Biochemist: An arginine stands out on the strand where this target, a bacterial putative iron-only hydrogenase system regulator, meets our minibinder. Here are the sequences.

Target: MNESQIRLLGVLIKQRQNVATQVQELLTRYGCSIKTRLGMHEATDDRCAPHGLIILELTGASEDMLKLESELNALPGVDAKNITFDL

Starting binder: MTKEEVIEVLRETDAYDEHMEPYLKYATLETIKVGKYYIYILSFLFINPNSGGKPTTDVFVLRKKIN

Here is the predicted structure of the unmutated complex.
Amino acid sequence: MNESQIRLLGVLIKQRQNVATQVQELLTRYGCSIKTRLGMHEATDDRCAPHGLIILELTGASEDMLKLESELNALPGVDAKNITFDL
Amino acid sequence: MTKEEVIEVLRETDAYDEHMEPYLKYATLETIKVGKYYIYILSFLFINPNSGGKPTTDVFVLRKKIN
């Protein structure tokens, strides 16, 4: 019963900004808040995807989710959006 | 695609974390053909250094068009 909400964070990462390391550092920092990671990409003949999509299932305090979302959105070429469902 | 090929693609994406590496050889790969696409689903657990030893469930989904 301690999980009364489902919280998701969708993270779109545009390749042209080359922010992979910074995104990885944030997700590592907030590792206690992340229950599931889902990365979705398309393979192309060019071997470079134009963008990446990460979906995170979050757990724990709402304050930490808001901080993670805010810090992700501060990175160039990163767009993070949340979805929250009450159970 | 083979599991190793899918892992190589993962390494080139923003979904990759170097802390995944000890776990990737134990990952499960599922392959589904849908229309003109193959869908590769790589699933594994890894322990993020800041998670206090709790594993994170990771799923990497790669869609590839059949030529």

How do they fit together?

Structural biologist: That arginine is the target's R37, flanked by binder residues D17, F46, T56 and D58. The binder's third strand pairs with the target's K35 to A43, while two binder loops reach the target helix bearing Q24 and T28. All structures and binding effects here come from computation, not from measurement.

Biochemist: What happens with F46W and D58N together?

Structural biologist: Predicted affinity is about the same, so the starting design remains the running best. Tryptophan rests against the target's R37 as phenylalanine does, while N58 draws away from it.

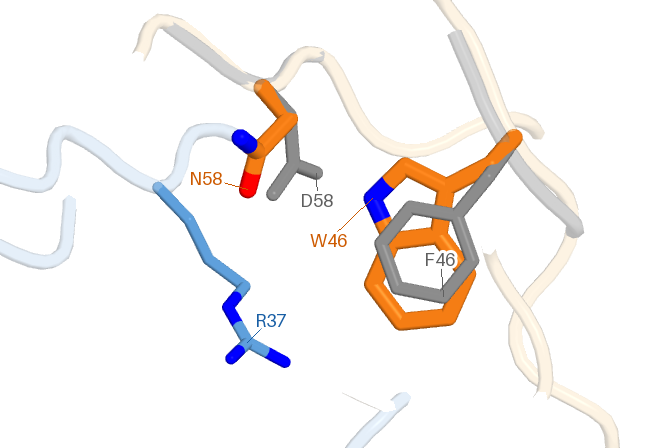
F46W and D58N beside R37, with old side chains in gray, new ones in orange and target residues in blue. The close-ups each come from a single predicted structure, whose polar contacts are dashed; some don't hold up in repeat predictions, and the text doesn't count them.

Biochemist: And D14N with K64R?

Structural biologist: The model sees no real change, and neither is kept. Binder N14 still lies against the target's I13 and A20. R64 trades contact with target A43 for a salt bridge to target D45, but binder E12 loses its bridge to target R47, so gains and losses may cancel.

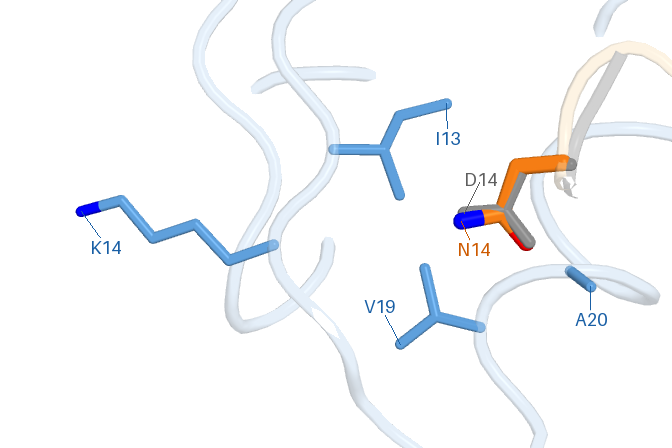
D14N near the target's I13 and A20.

Biochemist: How about F46Y and N67E?

Structural biologist: Predicted affinity holds level, and the running best stands. Tyrosine adds a hydrogen bond to the target's R37, but binder D58 stops leaning on that arginine. E67 gives up the asparagine's faint contact with target D45.

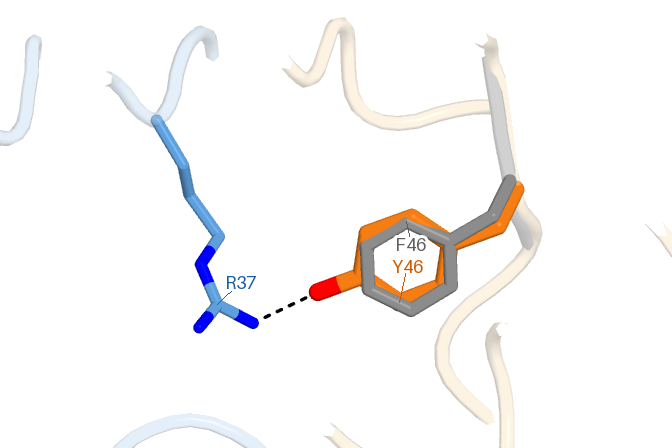
F46Y beside the target's R37.

Biochemist: What does A15S do?

Structural biologist: Predicted affinity is higher, making this the running best. Alanine only grazes the target's R37, G39, H41 and I54. Serine hydrogen-bonds to H41 and, through its backbone, to R37, and binder D14 gains a backbone hydrogen bond to target Q24. A small polar residue probably anchors this loop, outweighing the loss of the binder's E12 salt bridge and D58 packing.

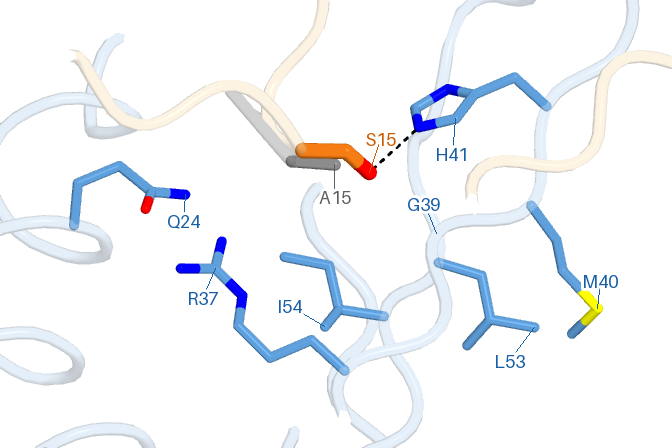
A15S among the target's R37, G39, H41 and I54.

Biochemist: With S15 in place, what about T13A?

Structural biologist: It is less likely to bind, by the model, and is dropped. Alanine touches the target's H41 just as threonine does, and binder S15 even picks up target I54. The contacts don't explain the decline.

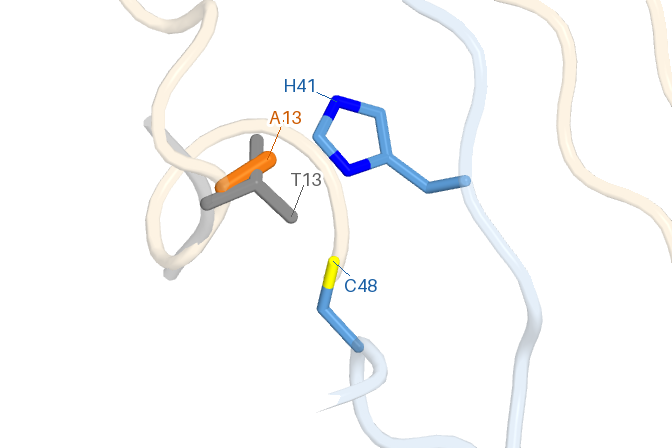
T13A near the target's H41 and C48.

Biochemist: And D14Q?

Structural biologist: Predicted affinity hardly moves, so D14 stays. Glutamine keeps contact with the target's I13 and A20 but loses the backbone hydrogen bond to Q24, while binder V61 settles against target M40. The negative charge here seems dispensable.

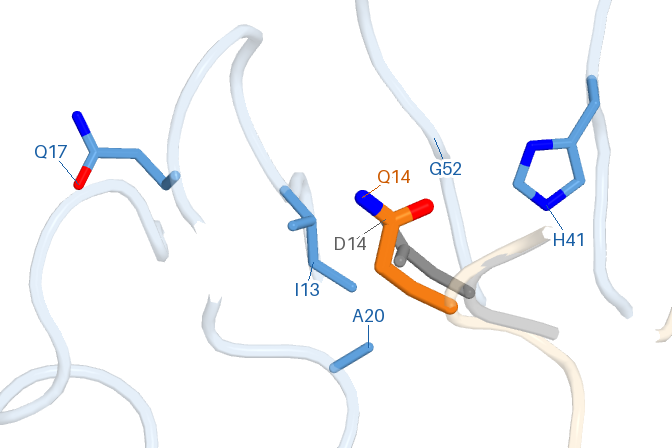
D14Q near the target's I13 and A20.

Biochemist: What about D58N alone?

Structural biologist: By the model it is more likely to bind, and it becomes the running best. The aspartate has a salt bridge with the target's R37 in the preceding running best, whereas asparagine scarcely reaches it. Elsewhere, binder H19 meets target T28, and binder T56 hydrogen-bonds to the backbone of target I34. Binder D17 already pairs with the arginine, so a second acid may be unnecessary.

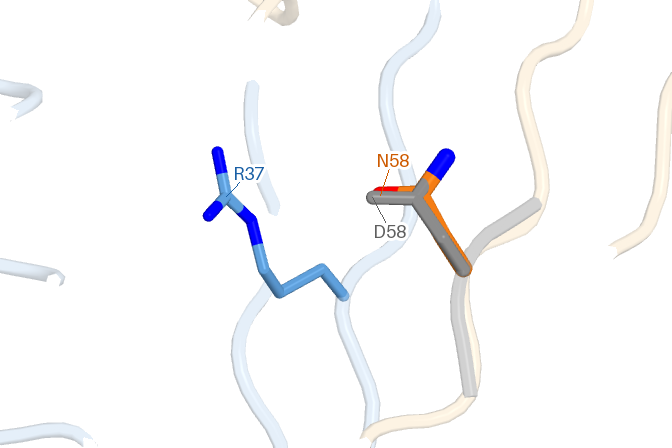
D58N beside the target's R37.

Biochemist: How does T13S fare?

Structural biologist: Predicted affinity is essentially unchanged, and threonine stays. Serine loosens contact with the target's H41, and binder T56 loses its bond to target I34, while binder D14 gains contact with target A20. Since serine is tolerated and alanine costs something, the hydroxyl may matter.

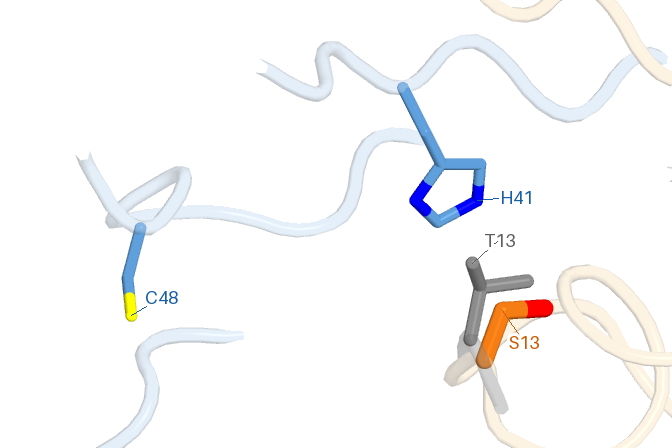
T13S near the target's H41 and C48.

Biochemist: And T13K with N48A?

Structural biologist: The pair has lower predicted affinity and is set aside. Lysine keeps contact with the target's H41 and hydrogen-bonds to the backbone of E42, but A48 loses the asparagine's hold on target T28 and G31. Binder H19 and N50 also stop packing against T28, and binder S15 loses its bond to target R37. Either mutation could be responsible.

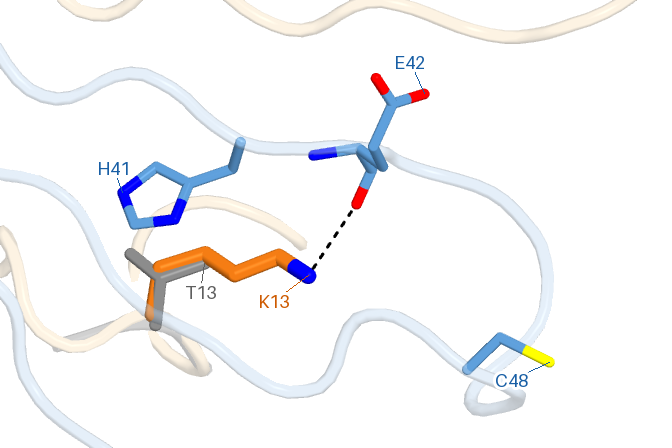
T13K near the target's H41, E42 and C48.

Biochemist: What does F46L do?

Structural biologist: Predicted affinity is lower, so phenylalanine stays. Leucine makes no lasting contact with the target, and binder T56 shifts from target R37 toward I34 and T36. Phenylalanine, tyrosine and tryptophan all reach R37, which suggests that a flat aromatic ring suits the arginine's flat, charged tip.

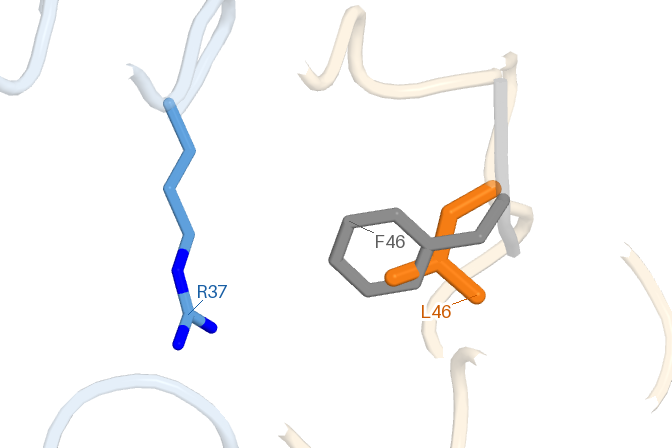
F46L beside the target's R37.

Biochemist: What about N48E and L62Q?

Structural biologist: This design is far less likely to bind, by the model, and is discarded. In the running best, N48 lies against the target's T28 and G31, and L62 against its H41 and A43. Adding charge at one and polarity at the other may disrupt that fit, but the model cannot place this binder reliably, so its contacts are unknown.

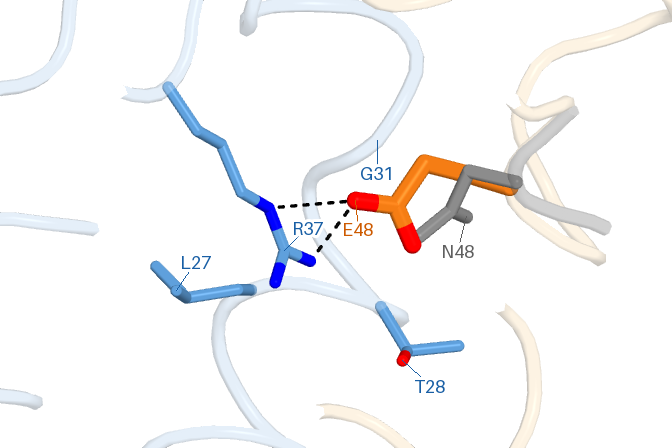
N48E near the target's T28 and G31.

Biochemist: And S51F with K64V?

Structural biologist: Predicted affinity is much lower, and the running best is unchanged. S51 originally skims the target's G31 and C32, and K64 rests on its A43. A bulky ring might crowd the loop, but the modelled arrangement is too uncertain to blame either mutation.

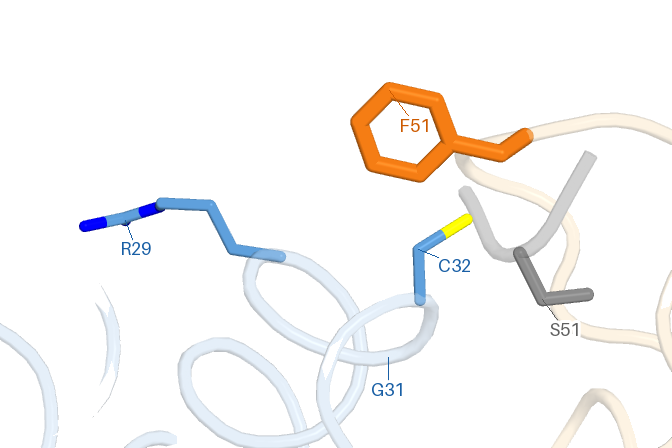
S51F near the target's R29, G31 and C32.

Biochemist: How does D17E compare?

Structural biologist: It comes out with lower predicted affinity, so aspartate stays. Glutamate preserves both the hydrogen bond to the target's T28 and the salt bridge to R37. However, binder H19 and N50 no longer pack against T28, although binder N48 gains a bond to its backbone. The extra methylene may push the loops out of position.

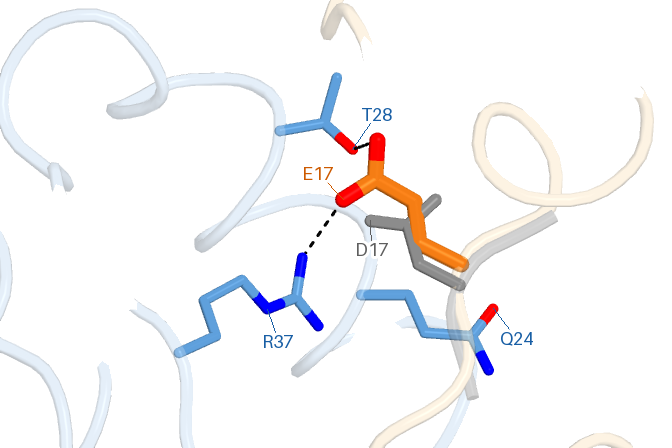
D17E among the target's Q24, T28 and R37.

Biochemist: What happens with N48G and V59I?

Structural biologist: Predicted affinity is higher, and both enter the running best. Glycine gives up contact with the target's T28 and G31. Isoleucine retains valine's backbone bonds to target R37 and G39 and its contact with L38. Binder D17 now also packs against R37, though binder S15 loses its bond there. A more pliable loop or a larger hydrophobic side chain could help, but their effects can't be separated.

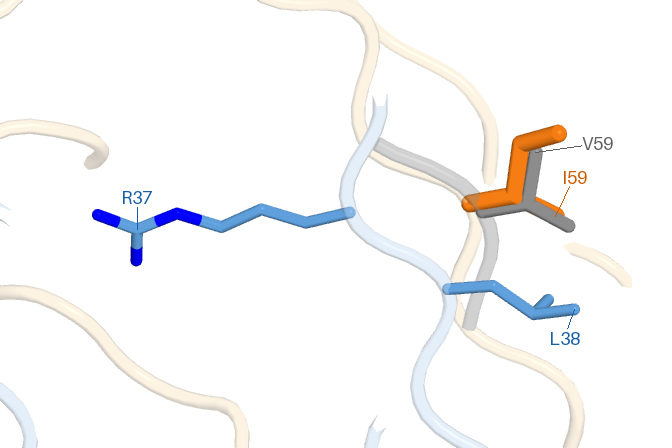
V59I beside the target's R37 and L38.

Biochemist: And D17N?

Structural biologist: The model makes it less likely to bind, and it is not kept. Asparagine hydrogen-bonds to the target's Q24 and T28 but loses both the salt bridge and the packing with R37. Taken with the glutamate result, this suggests that the position needs a negative charge on a short side chain.

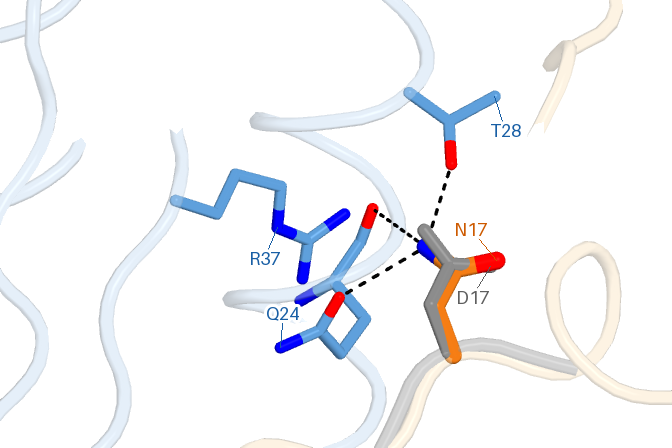
D17N among the target's Q24, T28 and R37.

Biochemist: What about N58A with L62Y?

Structural biologist: Predicted affinity falls, so neither is carried forward. Alanine, like asparagine, only brushes the target's R37, and tyrosine covers target H41, E42 and A43 as leucine does. Binder N67 loses a hydrogen bond to target D45, but the contacts offer no clear cause.

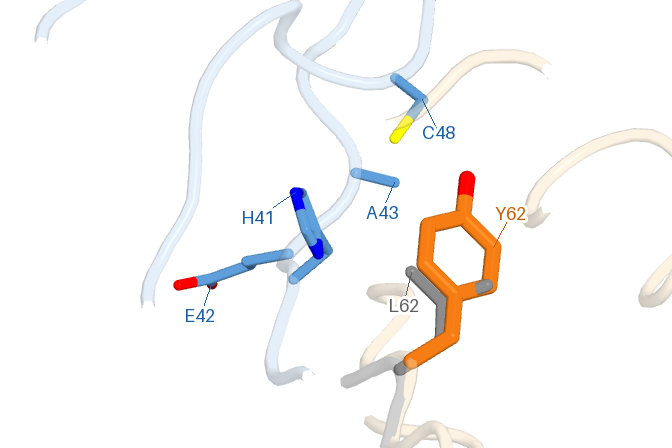
L62Y along the target's H41, E42 and A43.

Biochemist: And T13S with N58V?

Structural biologist: This design is more likely to bind, by the model, and becomes the running best. Serine shifts from the target's H41 to C48, while binder S15 packs against H41 and binder T56 against target T36. The bond from binder N67 to target D45 disappears here too. V58 hardly touches target R37, but valine favors strands and might steady this one. T13S alone is neutral in an earlier design, which points toward valine without isolating its effect.

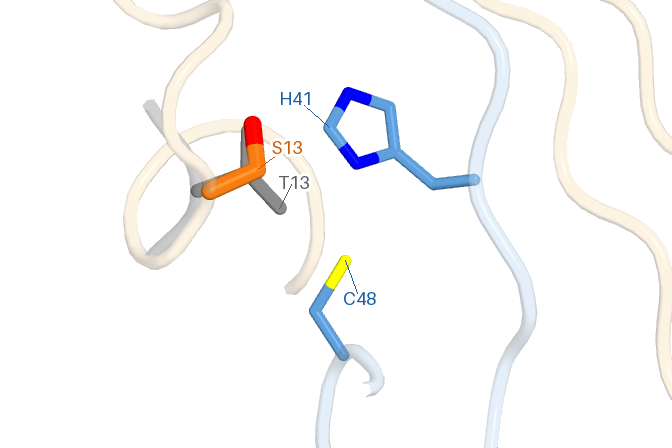
T13S between the target's H41 and C48.

Biochemist: Which design is best overall?

Structural biologist: That one, carrying T13S, A15S, N48G, D58V and V59I. Its predicted affinity is much higher than the starting design's, and its interface is modelled with confidence.

Its sequence is: MTKEEVIEVLRESDSYDEHMEPYLKYATLETIKVGKYYIYILSFLFIGPNSGGKPTTVIFVLRKKIN

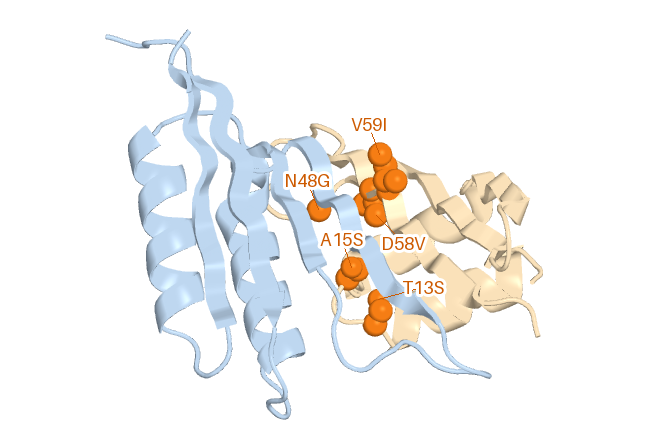
The whole final complex, with the target in pale blue, the binder in pale orange and side chains that differ from the start as orange spheres.

Biochemist: So what does this target want from a binder?

Structural biologist: The predictions favor strand pairing at the core. Binder T57, I59, V61 and R63 make backbone hydrogen bonds along the target's K35 to A43. Hydrophobic side chains at binder positions 59 to 62 cover target L38, M40, H41 and A43, and binder R63 forms a salt bridge with target E42.

Around the target's R37, the model prefers an aromatic ring at binder position 46, an aspartate at 17 that also reaches target T28, and an uncharged asparagine or valine at 58. Near target H41 and C48, it favors serine at binder position 15 and serine or threonine at 13. Binder Y16, P49 and N50 hold the target's helix around Q24 and T28.

The predictions argue against lengthening or neutralizing binder D17, and against leucine at 46 or alanine at 13. The largest predicted losses come from N48E with L62Q and S51F with K64V, so those pairs are best avoided, although the responsible mutations remain unknown.